# Editing a minibinder against Mini-ribonuclease 3

The target is Mini-ribonuclease 3 from a Clostridiales bacterium, possibly just one domain of it. The site is a mostly helical surface plus a few loops, including the target's N-terminus. The binder is a 90-residue helical miniprotein that faces it mainly with its second and third helices.

Target sequence: MPLRIAADVAAFSPLQLAYIGDSVYDLLVRTDILKADAKMHCLHQSATQRVNAAAQARALKAIAEHLTEEEADLVRRSRNAHAKHQAPRSSSCAEYNAATALEALLGYLYLSGQMERLYTLFLTIRDAKQEDVHA

Starting binder: GDDEDEDEELKELAEELFKENGIDELDDEVVEYMKDQVLDLMRFYMAWLEEARKDDGYSEERIEAAERDYRERLDVFIKKVRELFEEAER

Co-folded model of the target and the binder:
Amino acid sequence: MPLRIAADVAAFSPLQLAYIGDSVYDLLVRTDILKADAKMHCLHQSATQRVNAAAQARALKAIAEHLTEEEADLVRRSRNAHAKHQAPRSSSCAEYNAATALEALLGYLYLSGQMERLYTLFLTIRDAKQEDVHA
Amino acid sequence: GDDEDEDEELKELAEELFKENGIDELDDEVVEYMKDQVLDLMRFYMAWLEEARKDDGYSEERIEAAERDYRERLDVFIKKVRELFEEAER
Repeated sequence: MPLRIAADVAAFSPLQLAYIGDSVYDLLVRTDILKADAKMHCLHQSATQRVNAAAQARALKAIAEHLTEEEADLVRRSRNAHAKHQAPRSSSCAEYNAATALEALLGYLYLSGQMERLYTLFLTIRDAKQEDVHA
Repeated sequence: GDDEDEDEELKELAEELFKENGIDELDDEVVEYMKDQVLDLMRFYMAWLEEARKDDGYSEERIEAAERDYRERLDVFIKKVRELFEEAER
């Protein structure tokens, strides 16, 4: 990783990292769903169910025990990224903070070239049992 | 052999997407690094595509629809990368 890129990635805020991580996670989820023989309509609907704030909060919980100290520190800092901004009123503040932290973690791993770590965490999320609120 | 040909095809696609989204206007060091990073993400998708093309259960229409959806999401991603590093250069 070039020194300039390392300096840039180190300087990005949690919200900037989450901005990238949102798209990284969306692409990984959509590729994973395509193996399930989903139609285009089902693909978008299925992807939405896995990338919403509540689903991302559950995903972060599933990998929490697997994080390194550095990764856990980033997650902690990223949970507070919305401290200056009002949380959405229709959902829990904790869920949105956790979703931002997951996205910031994934964005950081991607931008810093830690692709094997990124995939390992993604597969852990995929393999973890996720409960449907209505099931 | 075959892996080299697929890798060159992916590099050409990534370069096209970069031009369409204006990433080639960034610092050359950033452009080259992000080409490699985008290729790594695209290889995850290409592994699925290779498997899907071997499986008689995937229709050509379904594969084409999936490719359109992936291309659209990749365009959004590359635009975000440009915006982020454009701010860093300032």

Nothing here is measured; every structure and outcome is predicted. Each design is made from the running best and compared with it, and edits always refer to binder residues.

## Design 1: Tyr33→His and Tyr58→Trp

With Tyr33→His and Tyr58→Trp, the modelled complex seems far more loosely bound. Binder Tyr33 normally lies against target Met1, Pro2 and Ile5 and hydrogen-bonds to the backbone of target Leu111 and Gly113. Binder Tyr58, in a loop, hydrogen-bonds to the target's Leu34 backbone. The variant has no reliable placement, so either edit could be responsible.

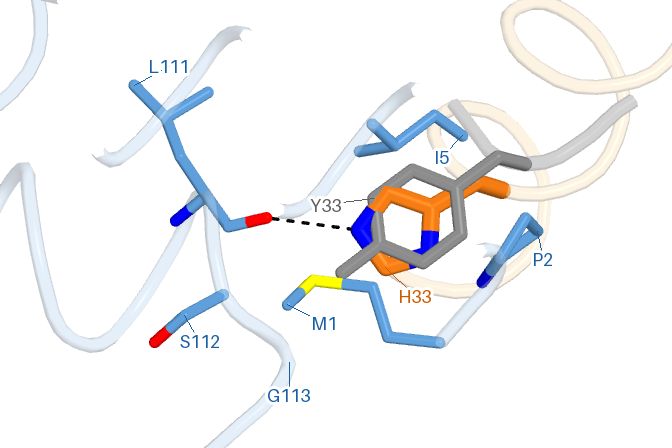
Tyr33→His near target Met1, Pro2, Ile5, Leu111 and Gly113, with the old side chain gray, the new one orange and target residues blue. Only one of the repeated predictions is pictured each time, with dashes for its possible hydrogen bonds; only those that persist from model to model count as bonds in the text.

## Design 2: Tyr45→Asp and Glu83→Leu

The predicted outcome of Tyr45→Asp and Glu83→Leu is a large loss of binding. The first edit puts a charge where a helix 2 ring covers target Thr31. The second removes a hydrogen bond from helix 3 to target Tyr19. Both are plausible costs, but the model cannot settle on a binding mode, and the starting design stays.

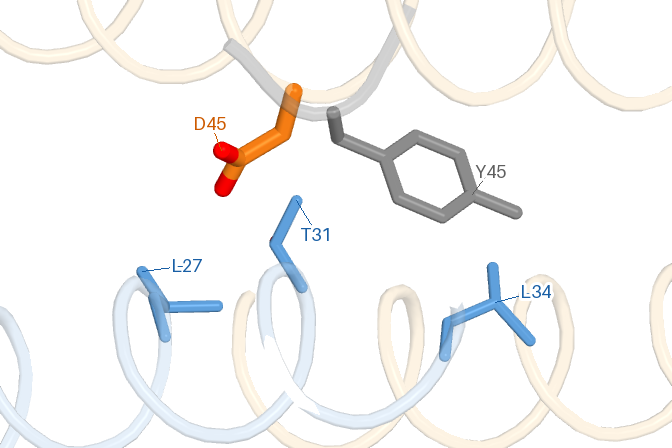
Tyr45→Asp beside target Leu27, Thr31 and Leu34.

## Design 3: Val81→Leu

Once Val81→Leu is made, the predicted interaction with the target is strengthened. Valine on helix 3 only grazes target Ile20, whereas leucine, one carbon longer, sits properly against it. The likely benefit is a better-filled hydrophobic gap, and leucine also suits a helix better. Elsewhere, binder Arg73 gains a salt bridge to target Asp26. This becomes the running best.

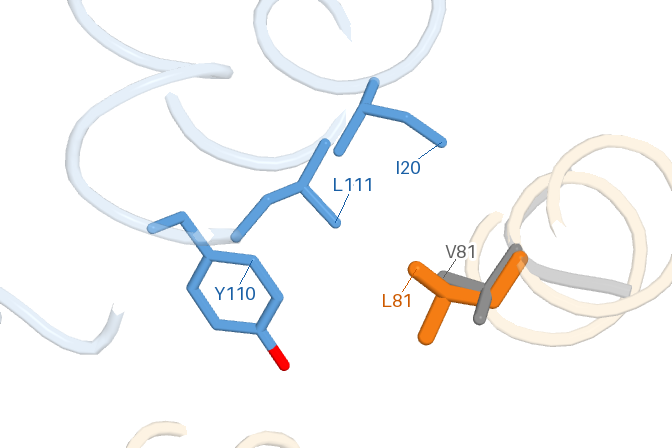
Val81→Leu among target Ile20, Tyr110 and Leu111.

## Design 4: Phe77→Met

The model says Phe77→Met leaves the interface about as strong as before. The phenylalanine on helix 3 touches target Ile20, Ser23, Val24, Leu27 and Tyr110, and methionine keeps all of these except Ile20. A flexible nonpolar chain can apparently stand in for the ring, but with no advantage the edit is not kept.

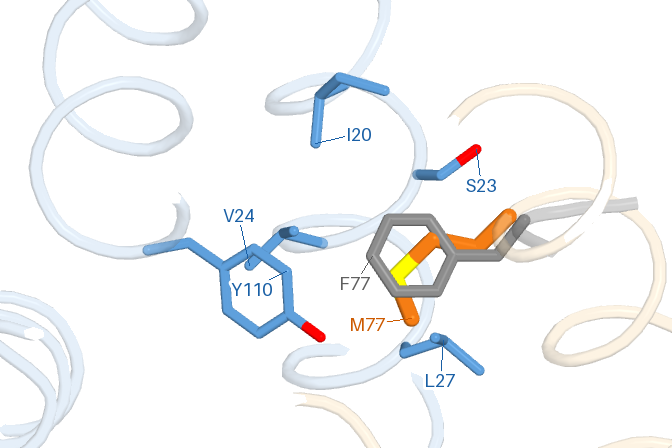
Phe77→Met with target Ile20, Ser23, Val24, Leu27 and Tyr110.

## Design 5: Phe44→Thr and Leu81→Trp

With Phe44→Thr and Leu81→Trp, predicted binding drops sharply, and the binder shifts on the target. Binder position 44 leaves target Leu28, Thr31 and Tyr119 for Tyr19, while position 81 leaves target Ile20 for Leu27 and Thr31. Tryptophan may be too big for the space leucine fills, though this pair cannot establish that.

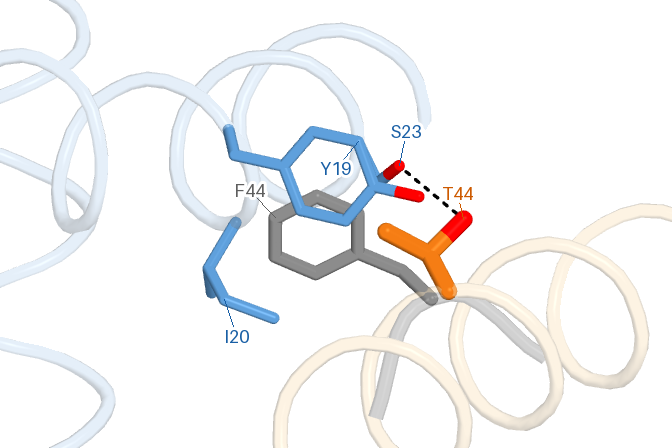
Phe44→Thr near target Tyr19, Ile20 and Ser23, with the old binder laid onto the new pose.

## Design 6: Leu41→Phe and Val76→Asp

With Leu41→Phe and Val76→Asp, the predicted complex seems more loosely bound. Phenylalanine meets the same target residues as leucine (Leu27, Leu28 and Tyr110), and position 76 only brushes target Ser23 either way. Nearby, binder Val38 and Asp40 lose hydrogen bonds to target Tyr110 and Tyr119, respectively. The bulkier ring may be nudging helix 2 away, but the aspartate could also contribute.

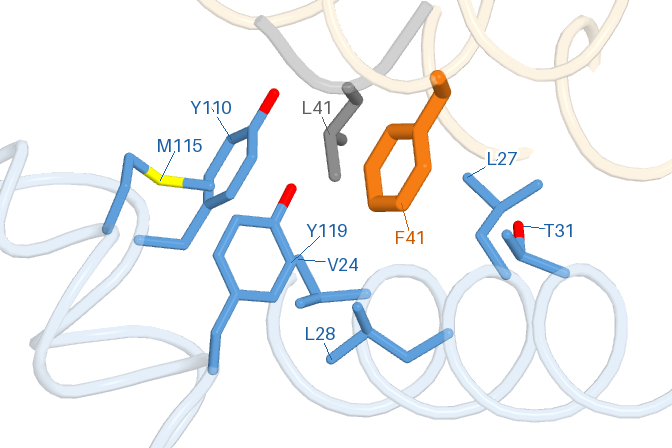
Leu41→Phe with target Leu27, Leu28, Tyr110 and Tyr119.

## Design 7: Tyr33→His

The computed outcome of Tyr33→His alone is a large loss of binding. Histidine keeps the contact with target Ile5 but gives up Met1, Pro2 and Leu111, along with the hydrogen bonds to the target backbone at Leu111 and Gly113. It is probably too short to do both of tyrosine's jobs, covering the N-terminus and reaching that backbone. This edit could explain design 1 by itself.

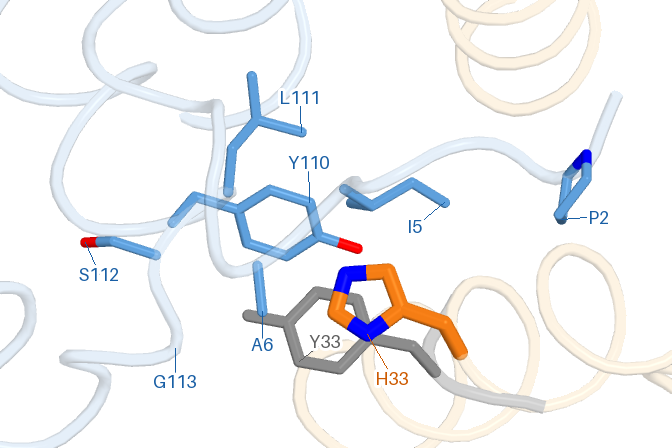
Tyr33→His beside target Pro2, Ile5, Leu111 and Gly113.

## Design 8: Gln37→Tyr and Tyr70→Trp

Once Gln37→Tyr and Tyr70→Trp are made, the predicted interaction is undermined, and the binder docks differently. Binder Gln37 normally hydrogen-bonds with target Tyr110, but its replacement ends up bonding to target Asp26 and Arg30. Binder position 70 moves from target Leu27 to Leu111. These new contacts belong to a different arrangement, so they say little about how either ring would fit the original one.

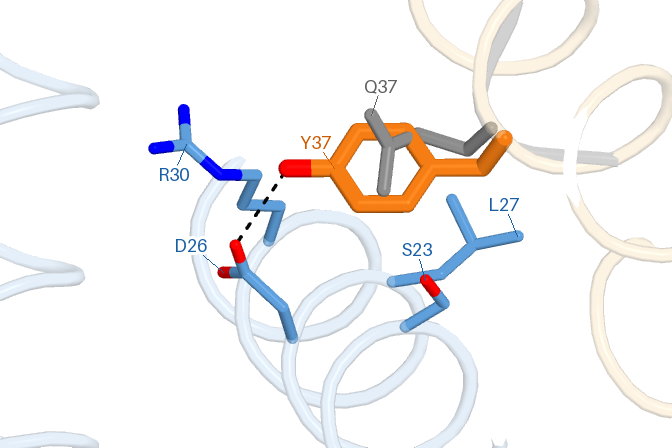
Gln37→Tyr near target Ser23, Asp26, Leu27 and Arg30, with the old binder laid onto the new pose.

## Design 9: Asp69→Tyr and Tyr70→Ile

The model says Asp69→Tyr and Tyr70→Ile greatly weaken the interface. Binder Asp69 forms a salt bridge with target Arg30; tyrosine substitutes a neutral hydrogen bond and adds contact with target Met40. Isoleucine at 70 touches target Leu34 instead of Leu27. Losing the charge pair may matter, especially with binder Arg73 also close to target Arg30, but the two edits cannot be separated.

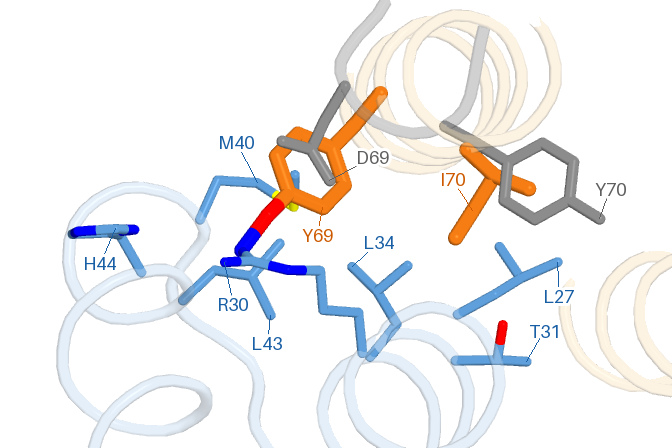
Asp69→Tyr and Tyr70→Ile with target Leu27, Arg30, Leu34, Met40 and Leu43.

## Design 10: Trp48→Gly and Phe77→His

With Trp48→Gly and Phe77→His, predicted binding goes up. Glycine surrenders tryptophan's contacts with target Leu34 and Lys35, including a hydrogen bond to the Leu34 backbone. However, binder Leu49 and Ala52 now reach that leucine, as though removing bulk lets helix 2 settle closer.

Histidine at 77 still rests against target Ser23, Leu27 and Tyr110, and adds hydrogen bonds to Ser23 and Tyr110. A polar ring makes sense beside those hydroxyls, which phenylalanine cannot satisfy. Neither edit can claim the gain alone, and both go into the new running best.

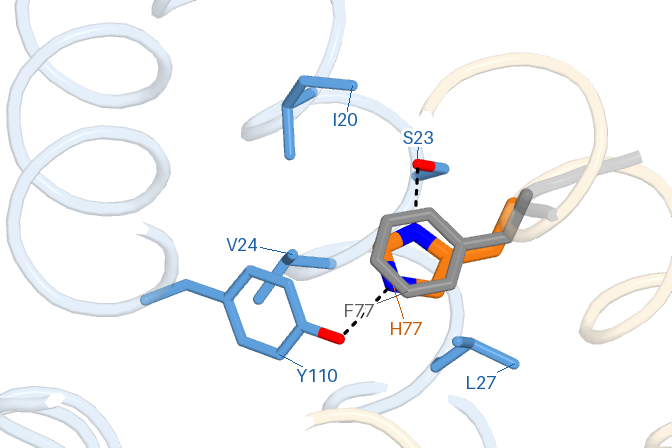
Phe77→His with target Ser23, Val24, Leu27 and Tyr110.

## Design 11: Phe44→Ala

With Phe44→Ala, the modelled complex seems just as tightly bound. The ring touches target Leu28, Thr31, Tyr119 and Phe122, while alanine reaches only Tyr119. The contacts do not explain why this costs so little, but the result makes Leu81→Trp the stronger suspect in design 5. Phe44 stays.

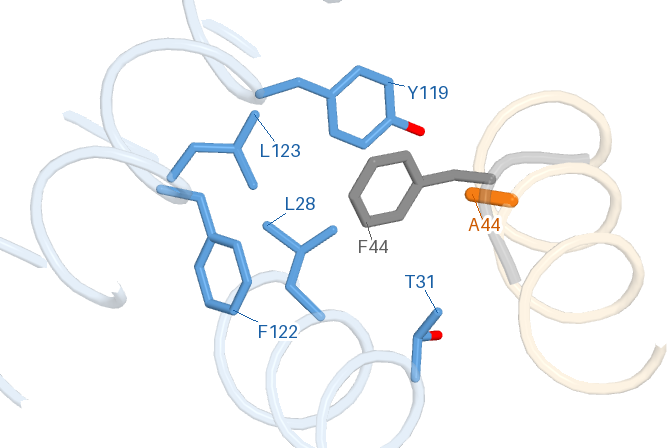
Phe44→Ala facing target Leu28, Thr31, Tyr119 and Phe122.

## Design 12: Arg62→Lys

The predicted outcome of Arg62→Lys is no real change in binding. Arginine on helix 3 forms a salt bridge with Asp37 in a target loop, whereas lysine only skims that loop. The bridge may be worth little at an exposed edge, or keeping a positive charge nearby may be enough. Arg62 stays.

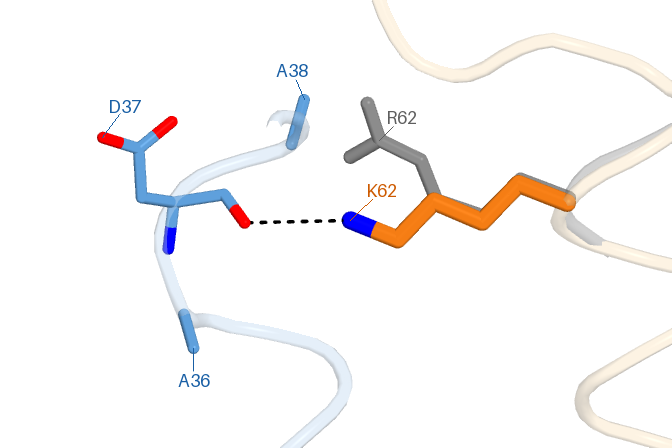
Arg62→Lys near target Ala36, Asp37 and Ala38.

## Design 13: Tyr33→His and Leu81→Arg

Once Tyr33→His and Leu81→Arg are made, the predicted interaction is severely undermined, and no dependable docking emerges. The histidine is already known to be costly in the model. Arginine adds a charge where leucine nestles against target Ile20 and Tyr110, which looks unfavorable, but its own effect cannot be read from this pair.

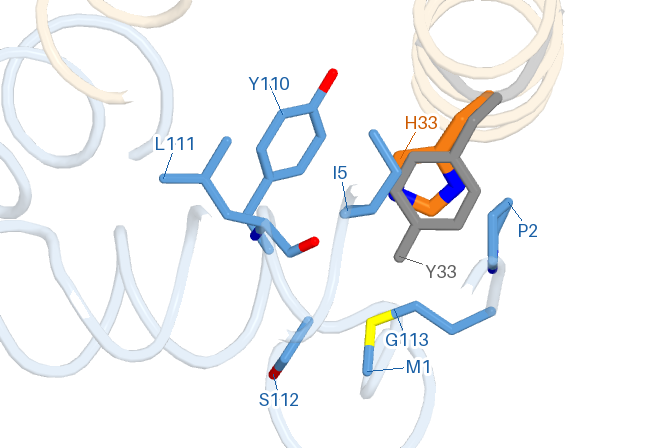
Tyr33→His near target Met1, Pro2, Ile5, Leu111 and Gly113, with the variant laid onto the earlier design's pose.

## Design 14: Gly48→Phe

The model says Gly48→Phe weakens the interface. Glycine hardly reaches the target, and phenylalanine adds contacts with target Thr31 and Lys35. Farther along helix 2, though, binder Val30 loses target Ile5, and binder Tyr33 loses target Pro2 and its hydrogen bond to Gly113. Together with design 10, this suggests that a large ring at 48 disturbs how the helix sits. Gly48 stays.

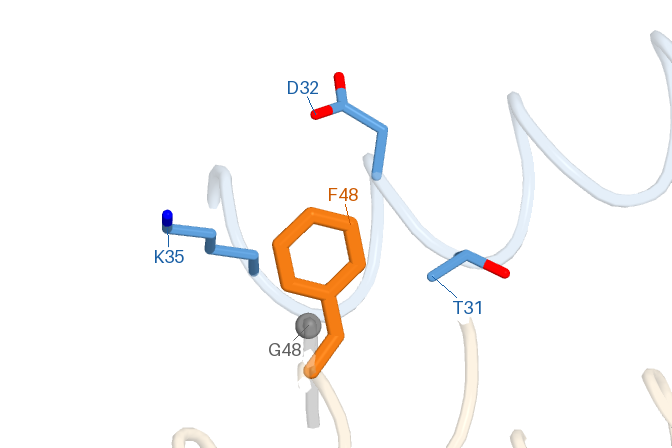
Gly48→Phe beside target Thr31, Asp32 and Lys35.

## Design 15: Asp40→Thr and Phe44→Trp

With Asp40→Thr and Phe44→Trp, predicted binding stays put. Threonine keeps aspartate's contact with target Met115 but loses its hydrogen bonding to Tyr119. Tryptophan holds on to target Leu28 and Tyr119 and trades Thr31 and Phe122 for Met115. The edits could offset each other, although the alanine result also points to a forgiving position 44. Neither is kept.

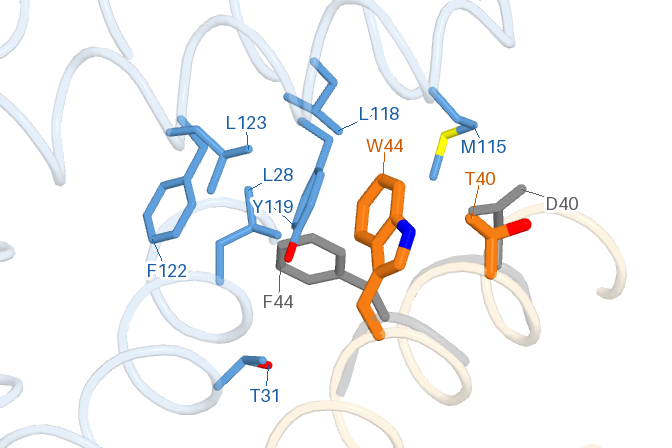
Phe44→Trp and Asp40→Thr with target Leu28, Met115, Tyr119 and Phe122.

## Design 16: Tyr58→Met

With Tyr58→Met, the predicted complex seems about as tightly bound as before. The tyrosine leans on target Leu34 and hydrogen-bonds to its backbone, while methionine makes only glancing contact. This loop position appears dispensable, perhaps helped by a new hydrogen bond from binder Arg62 to the target's Asp37 backbone. Tyr58 stays.

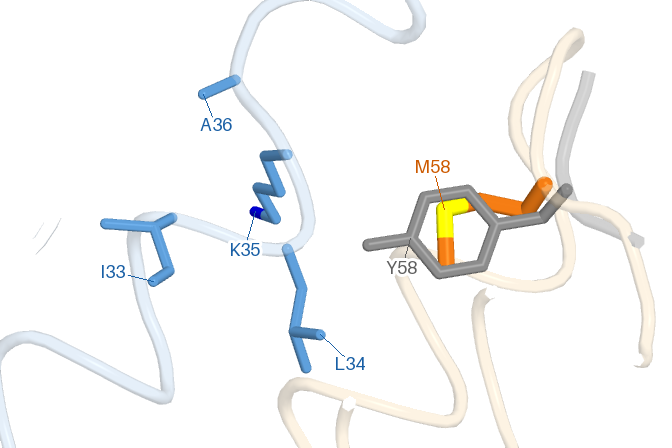
Tyr58→Met near target Ile33, Leu34, Lys35 and Ala36.

## Design 17: Tyr45→Phe

The computed outcome of Tyr45→Phe is essentially unchanged binding. Both rings cover target Thr31 and Leu34, so the hydroxyl seems unnecessary. That fits a mainly hydrophobic role, which the aspartate in design 2 could not fill, although that design carries a second edit. Tyr45 stays.

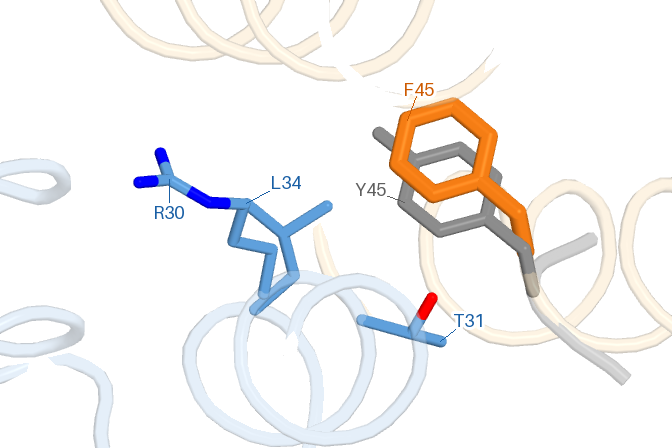
Tyr45→Phe with target Arg30, Thr31 and Leu34.

## Design 18: Val30→Ile and Leu84→Ala

Once Val30→Ile and Leu84→Ala are made, the predicted interaction is badly undermined, and the binder's position becomes uncertain. Binder Val30 sits against target Arg4 and Ile5, where isoleucine might crowd. Binder Leu84 covers target Phe12, Gln16 and Ile20, where alanine would probably leave a gap. The truncation is the more drastic change, but it is not isolated here.

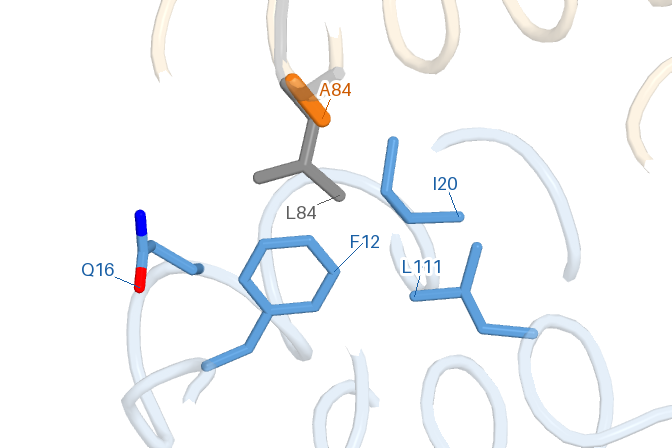
Leu84→Ala near target Phe12, Gln16 and Ile20, with the variant laid onto the earlier design's pose.

## Design 19: Tyr70→Phe

The model says Tyr70→Phe leaves the interface intact, with no real gain. Either ring rests against target Leu27, so the hydroxyl again looks optional. Phenylalanine preserves a contact that the tryptophan and isoleucine variants, each with a second edit, both lose. Tyr70 stays.

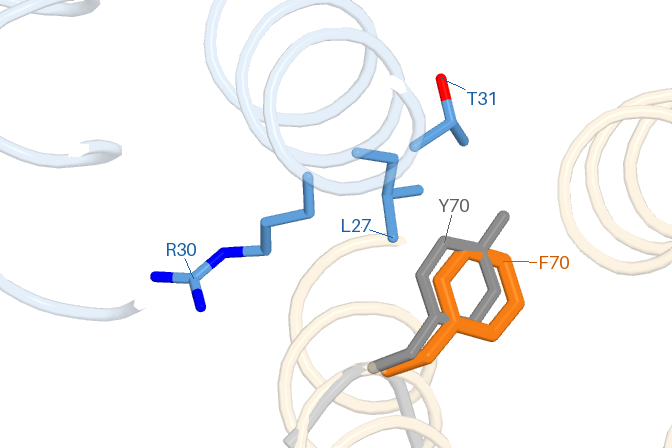
Tyr70→Phe beside target Leu27, Arg30 and Thr31.

## The overall best

Design 10 is the best overall, carrying Val81→Leu, Trp48→Gly and Phe77→His. It is predicted to bind far better than the start, with a confidently modelled interface.

Final binder: GDDEDEDEELKELAEELFKENGIDELDDEVVEYMKDQVLDLMRFYMAGLEEARKDDGYSEERIEAAERDYRERLDVHIKKLRELFEEAER

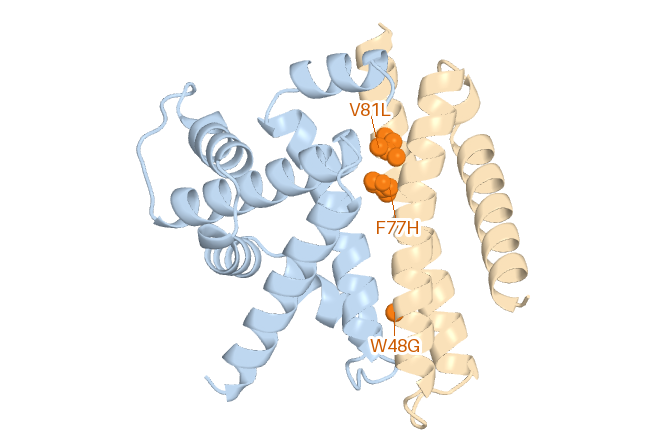
The whole final complex, with the target pale blue, the binder pale orange and the side chains that differ from the start as orange spheres.

## What this target wants from a binder

The predictions most clearly favor tyrosine at binder position 33, covering the target's N-terminus and bonding to its Leu111 and Gly113 backbone, and leucine at 81, against target Ile20 and Tyr110. They also favor histidine at 77, between the hydroxyls of target Ser23 and Tyr110, combined with glycine at 48.

On evidence from paired edits only, they favor keeping binder Leu41 and Leu84 against hydrophobic target patches, Gln37 beside target Tyr110, and Asp69 opposite target Arg30. Either tyrosine or phenylalanine serves at binder positions 45 and 70. Positions 44, 58 and 62 look more forgiving than their contacts suggest.

The predictions argue against histidine at 33 and a large ring at 48, and more tentatively against tryptophan or arginine at 81 and aspartate at 45. An added contact is not automatically a gain here, so check whether the rest of the helix, particularly binder Tyr33, stays seated.